Biochemist: What are the two chains, and how does the starting design sit?

The target, a DUF1987 domain-containing protein from Bacteroidota: MESIQISATENSPEINFNINEGLFIIKGKSIVSEVDKFYAPILDWLQEFQTKATSEINFIFDLEYFNIFSSKRILFILYTLSDIRARGIDVRVTWYFSMEDDDMKEVGEDYACMVNIPFDFISKSVAHELI

The starting 80-residue minibinder: QRVSRETREELLAKFLARFIERLLRRGDFEELSRFLDETGRSSSPYSSVAEPVEFDGYIFEIFVTDDEEIFVRPRPRRRR

The predicted pose of the binder on its target:
Amino acid sequence: MESIQISATENSPEINFNINEGLFIIKGKSIVSEVDKFYAPILDWLQEFQTKATSEINFIFDLEYFNIFSSKRILFILYTLSDIRARGIDVRVTWYFSMEDDDMKEVGEDYACMVNIPFDFISKSVAHELI
Amino acid sequence: QRVSRETREELLAKFLARFIERLLRRGDFEELSRFLDETGRSSSPYSSVAEPVEFDGYIFEIFVTDDEEIFVRPRPRRRR
Repeated sequence: MESIQISATENSPEINFNINEGLFIIKGKSIVSEVDKFYAPILDWLQEFQTKATSEINFIFDLEYFNIFSSKRILFILYTLSDIRARGIDVRVTWYFSMEDDDMKEVGEDYACMVNIPFDFISKSVAHELI
Repeated sequence: QRVSRETREELLAKFLARFIERLLRRGDFEELSRFLDETGRSSSPYSSVAEPVEFDGYIFEIFVTDDEEIFVRPRPRRRR
């Protein structure tokens, strides 16, 4: 199956799911008004990938912020990842947050309580420096 | 099995309650208003309820159906 790449806009995140490199990134802002139009092809791609995944997966959420409508679609992405992990595949999530944005970290922690996937929470400033 | 477990609906309702609380605390009232307009029209009686969110004299009740449809119903807090 082919990798998927969608460029970011002011209102929608970059999607870069590269199967060959094992790199899966959602980055930017998700404040789309027609949330199903944006996320449906992504969720469809992940449903197909779910049956074909064989290698470890690090799924990266690097979101500046997202609206409440997007939050449900992000949860559906996480449910699909949880199903992949339930098949015995090594799946983890990397959740980035700005040090100024405790709310983004907290929402990631809320997601982590809902799914059986280990999350790595990384502050953008701290992640690039020692200690 | 009698071990306590929460349904997906209950977990989603709790997640949304916390999400709404964060919107209120940071003053993102336009996003919240838009969400309430969308959900307030749907009206249905199914009943997974998180603990309500209280803010500025309002109580926000959250319902999630079997199909994971979401309802948020704001109510004024009667009285002082």

Structural biologist: The structures and binding effects here are all computed, not measured. The binder's first helix lays Phe15 and Phe19 across a surface around the target's Ile68, Ser71 and Val107, while its Arg18, Arg22 and Arg26 pair with acidic side chains. Its second helix covers target Ile68 and Phe69, and its third strand passes target Lys72.

Biochemist: Does the binder change Arg18Ala strengthen or weaken the complex?

Structural biologist: It is predicted to weaken it. Arg18, in the first helix, forms a salt bridge with target Asp110, which uncharged alanine hardly reaches. Binder Glu31 also loses its hydrogen bond to the backbone of target Ile68.

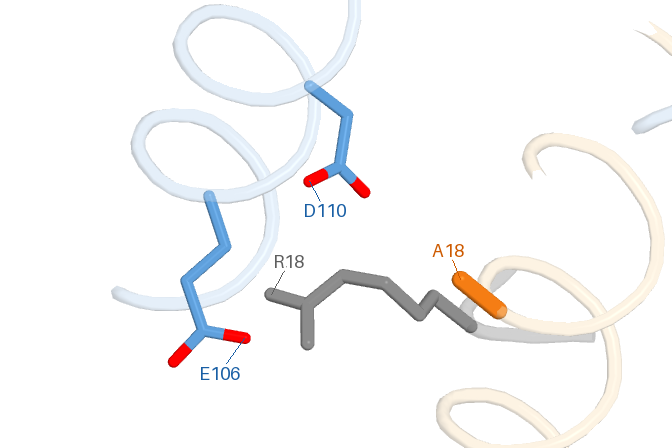
Arg18Ala near target Glu106 and Asp110, with the old side chain gray, the new one orange and target residues blue. The close-ups each come from a single predicted structure, whose polar contacts are dashed; a bond that most other predictions lack is treated as absent in the text.

Biochemist: Is the Leu11Phe mutant a worse binder than the current lead?

Structural biologist: Yes, far worse in the predictions. Leu11, in the same helix, only grazes target Met114. With phenylalanine no reliable placement emerges, so crowding by the ring is only a guess.

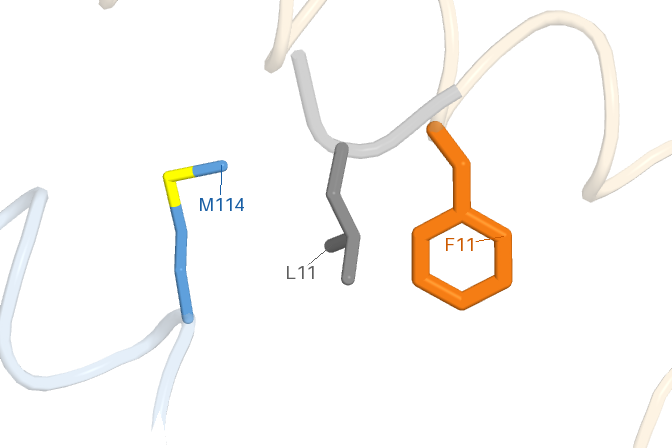
Leu11Phe, overlaid on the earlier pose, beside target Met114.

Biochemist: Is Asp28Arg stronger or weaker?

Structural biologist: Stronger, as modelled, and it becomes the current lead. This loop aspartate has no lasting contact, whereas arginine rests against target Tyr65, and binder Arg25 gains a salt bridge to target Glu106. Swapping negative charge for positive probably also suits the acidic patch.

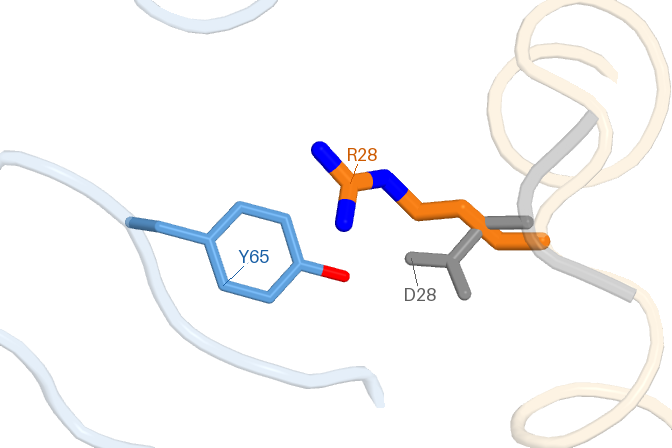
Asp28Arg beside target Tyr65.

Biochemist: What does Gln1Asn + Phe35Tyr + Pro45Arg do to the complex?

Structural biologist: Predicted binding hardly moves, so the lead stays. Loop positions 1 and 45 make no persistent contact before or after. In the second helix, tyrosine covers target Ile68 and Phe69 as phenylalanine does. Binder Ile70 picks up contact with target Lys72, without evident benefit.

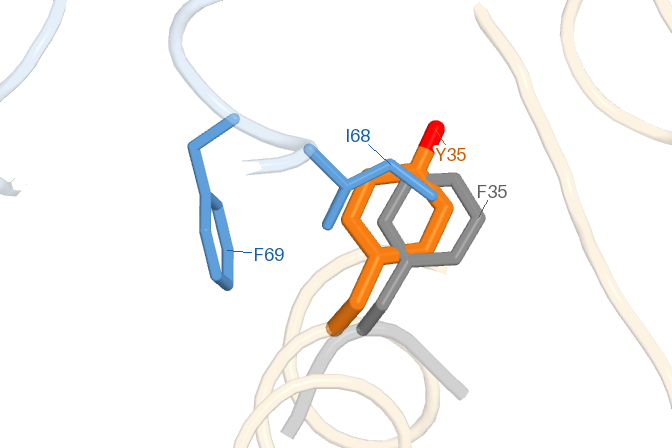
Phe35Tyr with target Ile68 and Phe69.

Biochemist: Does Leu12Ile + Arg22Tyr + Glu31Trp bind worse than the lead?

Structural biologist: Yes, much worse by computation, with no trustworthy arrangement. Leu12 only brushes the target, but Arg22 bridges to its Glu106 and Asp110, and Glu31 hydrogen-bonds to its Tyr65 and Ile68 backbone. Aromatic replacements would disrupt that polar network, though no single change can be blamed.

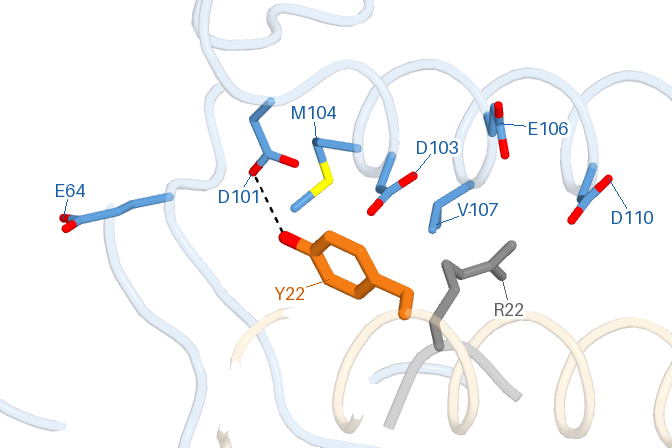
Arg22Tyr among target residues including Asp103, Glu106, Val107 and Asp110.

Biochemist: Is Leu12Met + Leu23Ser + Arg25Glu stronger or weaker?

Structural biologist: Predicted to be far weaker, and its position on the target is uncertain. Besides altering Leu12, it removes Leu23's hydrophobic contact with target Ile68 and reverses a charge paired with target Asp103 and Glu106. Lost packing and repulsion are both plausible causes.

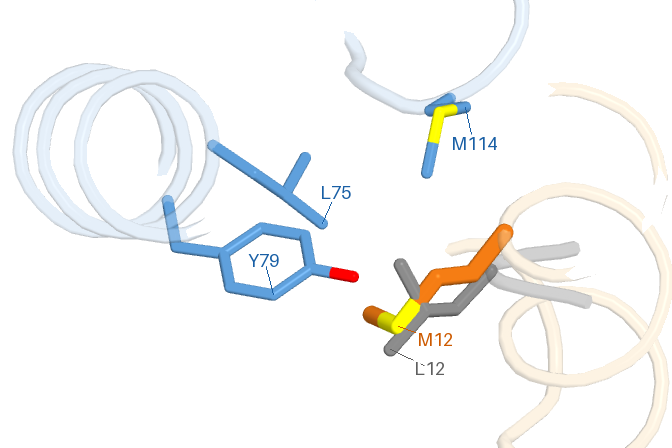
Leu12Met near target Leu75, Tyr79 and Met114.

Biochemist: Does Arg18Leu + Arg26Glu + Arg28Met strengthen or weaken the complex?

Structural biologist: It weakens the modelled complex greatly, leaving no dependable pose. These arginines meet target Asp110, Asp103 and Tyr65, respectively. Removing their charges and adding an acid probably clashes with the negative surface.

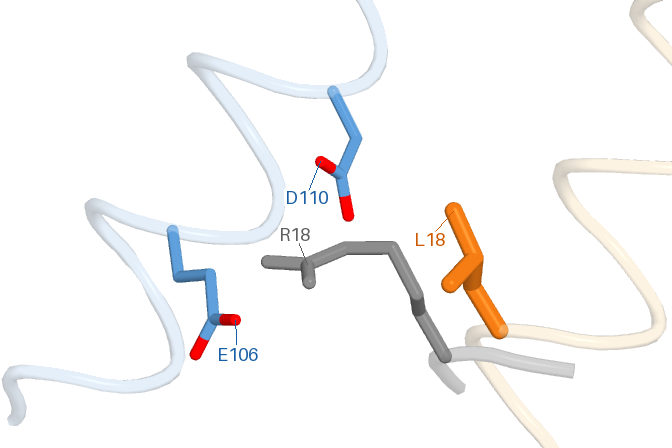
Arg18Leu near target Glu106 and Asp110.

Biochemist: Is the binder worse after Phe15Gln?

Structural biologist: Yes, it is expected to bind far worse, and no convincing complex forms. Phe15 lies against target Ser71, Val107, Asp110, Tyr111 and Met114. Polar glutamine presumably cannot replace a broad hydrophobic ring there.

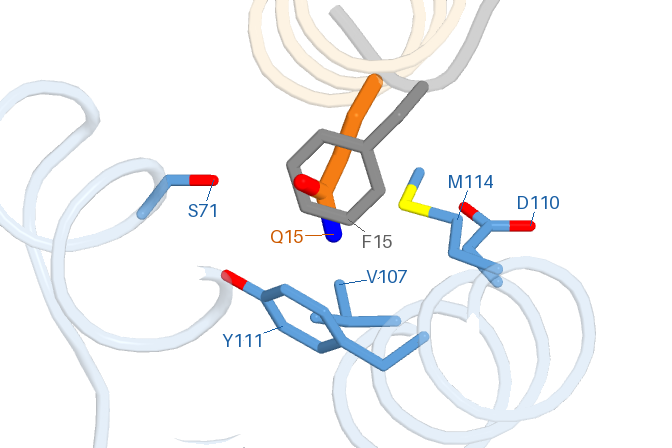
Phe15Gln amid target Ser71, Val107, Asp110, Tyr111 and Met114.

Biochemist: Is Phe15Ile + Arg22Leu + Phe35Leu stronger or weaker than the lead?

Structural biologist: Much weaker in the predictions, with the docking unresolved. Two interface rings become smaller aliphatic groups, and Arg22's salt bridges are no longer possible. Hydrophobicity alone may not suffice at position 15, but the other changes confound that reading.

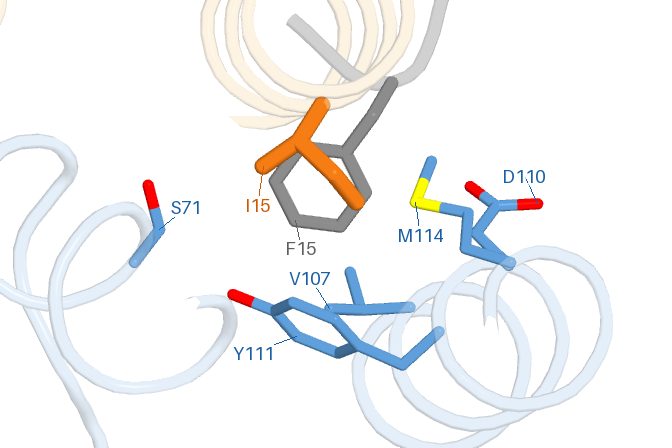
Phe15Ile amid target Ser71, Val107, Asp110, Tyr111 and Met114.

Biochemist: Does Phe35Tyr alone strengthen or weaken the complex?

Structural biologist: Neither, as computed, so the lead is unchanged. Either ring covers target Ile68 and Phe69, and binder Ile70 again touches target Lys72. The hydroxyl seems merely tolerated.

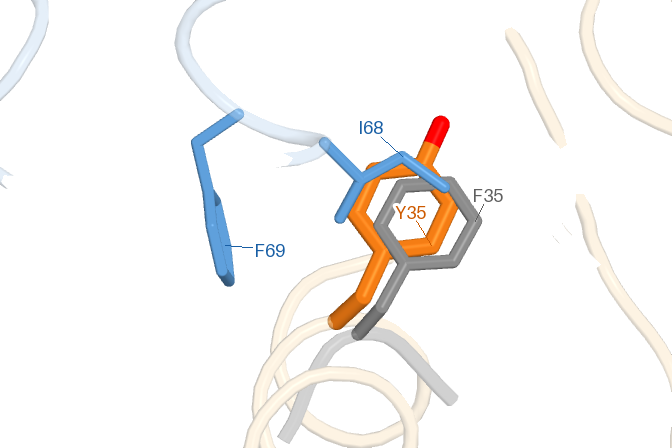
Phe35Tyr against target Ile68 and Phe69.

Biochemist: Does Leu16Ile make it a worse binder?

Structural biologist: No, predicted binding is about the same, and the lead stands. Both residues reach target Ile68 from the first helix, so similar size and hydrophobicity apparently outweigh branching.

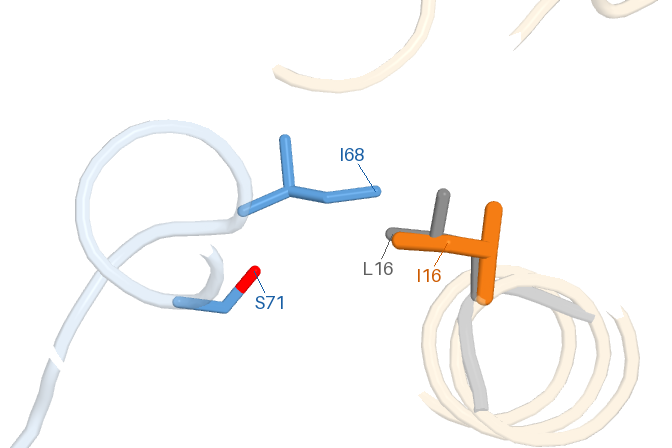
Leu16Ile near target Ile68 and Ser71.

Biochemist: Is Phe35Tyr + Gly40Ser + Glu68Leu stronger or weaker?

Structural biologist: Far stronger, as predicted, and all three changes enter the current lead. On the binder's third strand, Leu68 keeps the glutamate's backbone hydrogen bond to target Lys72 and adds nonpolar contact with target Phe76. That is the likeliest explanation, since Phe35Tyr alone is neutral and loop residue 40 makes no stable contact either way. Still, Glu68Leu is not isolated, and the serine could act indirectly.

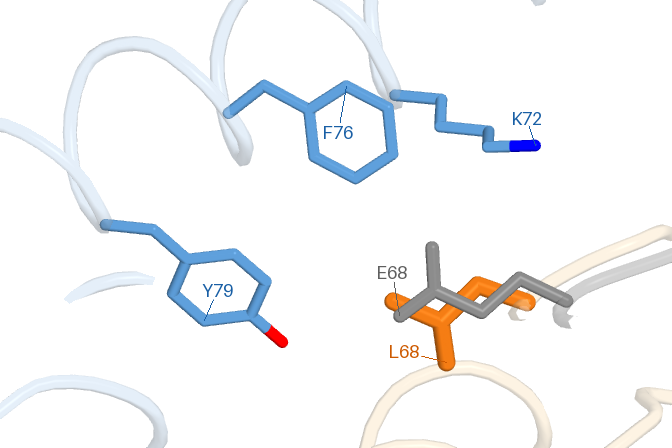
Glu68Leu near target Lys72, Phe76 and Tyr79.

Biochemist: Does Arg80Gln strengthen or weaken the complex?

Structural biologist: Neither, in the model, so it is not kept. The binder's terminal residue has no regular contact with the target in either form.

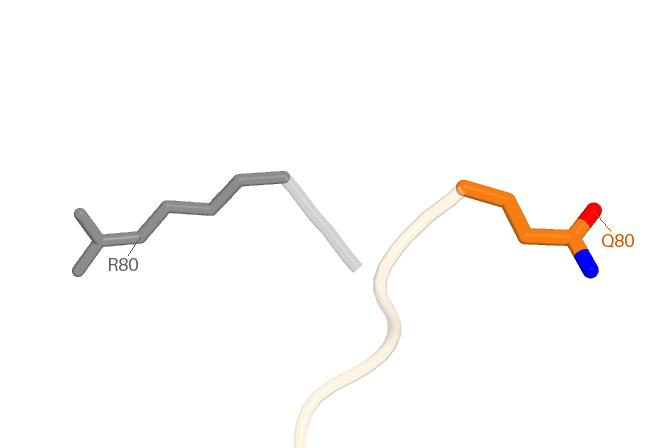
Arg80Gln, with the old binder overlaid on the new pose and no target residue close enough to draw.

Biochemist: Is Leu16Trp worse than the current lead?

Structural biologist: Yes, predicted binding is far worse. Tryptophan reaches beyond target Ile68 to Ser71, Lys72 and Leu75, and new salt bridges appear elsewhere. But binder Phe15 leaves target Ser71, Phe19 leaves target Val107, and the strand loses its backbone hydrogen bond. The bulky ring seems to lever established contacts apart.

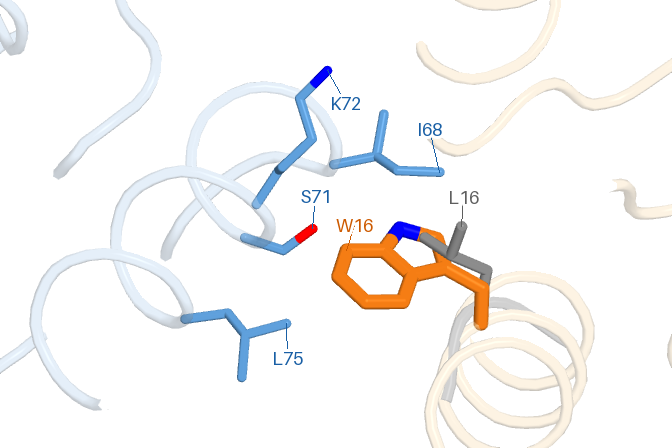
Leu16Trp among target Ile68, Ser71, Lys72 and Leu75.

Biochemist: Is Phe19Tyr + Arg34Trp + Glu38Lys stronger or weaker?

Structural biologist: Much weaker by computation, with no credible placement. Phe19 nestles among target Phe66, Asn67, Ile68, Ser71 and Val107, where a hydroxyl might be hard to bury. Arg34 and Glu38 both touch target Phe69 from the second helix, so their replacement could equally be responsible.

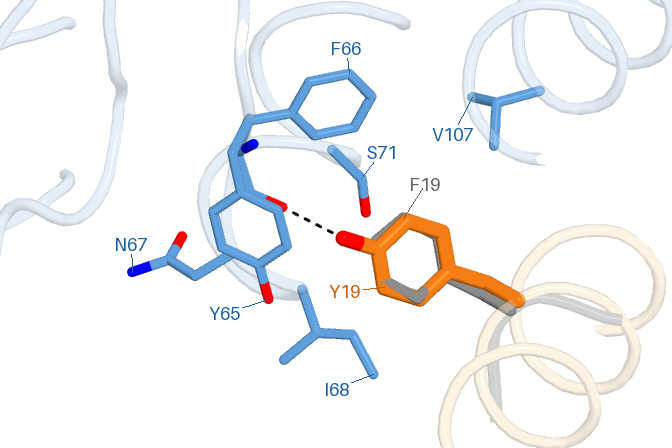
Phe19Tyr beside target Tyr65, Phe66, Asn67, Ile68, Ser71 and Val107.

Biochemist: Does Ser44Pro strengthen or weaken the complex?

Structural biologist: Neither, by prediction, and the lead holds. This loop position has no sustained target contact with either residue. Binder Arg25 loses its bridge to target Asp103, at no apparent cost.

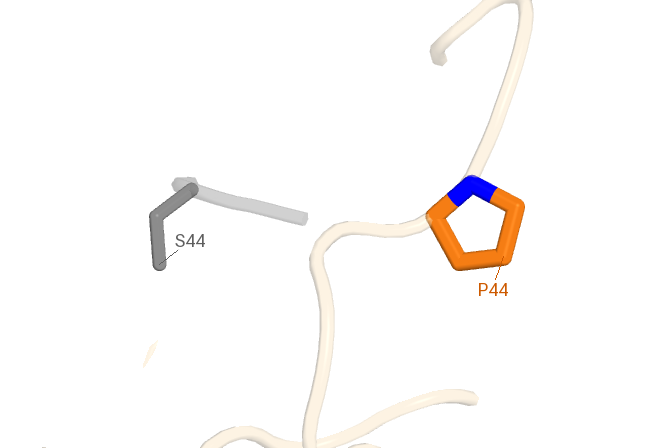
Ser44Pro, with the old binder overlaid on the new pose and no target residue close enough to draw.

Biochemist: Is the binder worse after Leu12Phe?

Structural biologist: Yes, far worse as modelled. Leucine just skims target Leu75 and Met114, while phenylalanine presses on both and on Lys72. Binder Glu69 gains a bridge to that lysine, and Arg25 loses one to target Asp103. These contacts do not explain so large a drop.

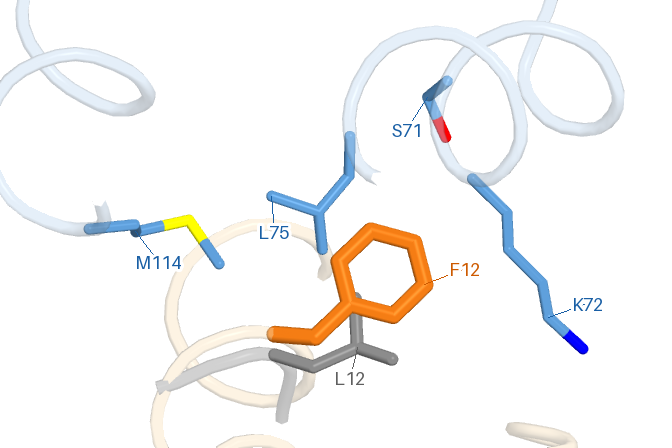
Leu12Phe near target Ser71, Lys72, Leu75 and Met114.

Biochemist: Is Arg8Gln + Leu16Ile + Glu69Asp stronger or weaker?

Structural biologist: Neither; it is predicted to be about on par, so the lead remains. Gln8 preserves the first helix's contact with target Tyr79, and Ile16 that with target Ile68. On the strand, Asp69 turns a glancing contact with target Lys72 into a salt bridge, without net gain.

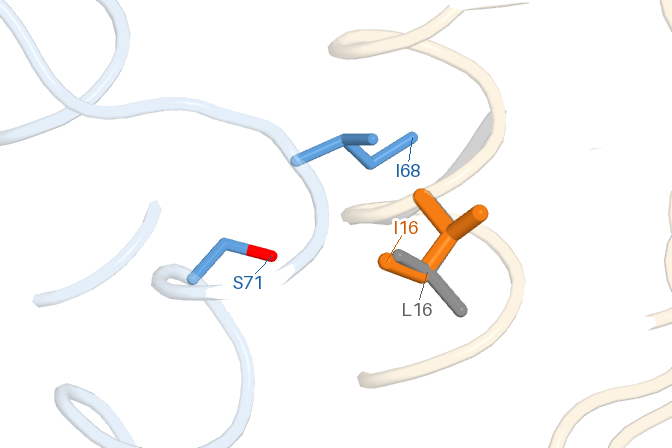
Leu16Ile beside target Ile68 and Ser71.

Biochemist: Which design comes out best overall?

Structural biologist: The one carrying Asp28Arg + Phe35Tyr + Gly40Ser + Glu68Leu, predicted to bind far better than the start, with a confidently modelled interface.

Its sequence: QRVSRETREELLAKFLARFIERLLRRGRFEELSRYLDETSRSSSPYSSVAEPVEFDGYIFEIFVTDDLEIFVRPRPRRRR

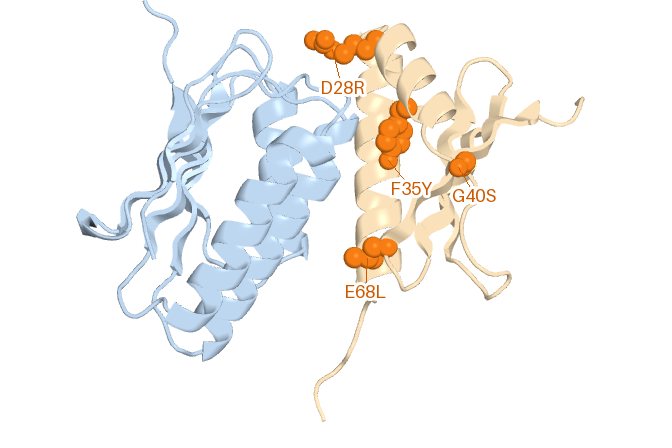
The final complex, with the target pale blue, the binder pale orange and side chains differing from the start as orange spheres.

Biochemist: So what does this target want from a binder?

Structural biologist: The predictions favor a hydrophobic center with a positive flank. Binder Phe15 anchors it beside target Val107, Tyr111 and Met114, with Phe19 alongside, though the latter is only changed in combination. Target Ile68 suits leucine or isoleucine at binder position 16, and either phenylalanine or tyrosine serves at 35.

Arginines at binder positions 18, 22, 25 and 26 complement target Asp103, Glu106 and Asp110, and another at 28 meets target Tyr65. Binder Glu31 supplies hydrogen bonds, and leucine at 68 appears useful against target Phe76.

The predictions argue against large rings at binder positions 11, 12 and 16, glutamine at 15, and stripping positive charge opposite the acidic patch. Added contacts do not guarantee better predicted binding, especially when they displace existing ones.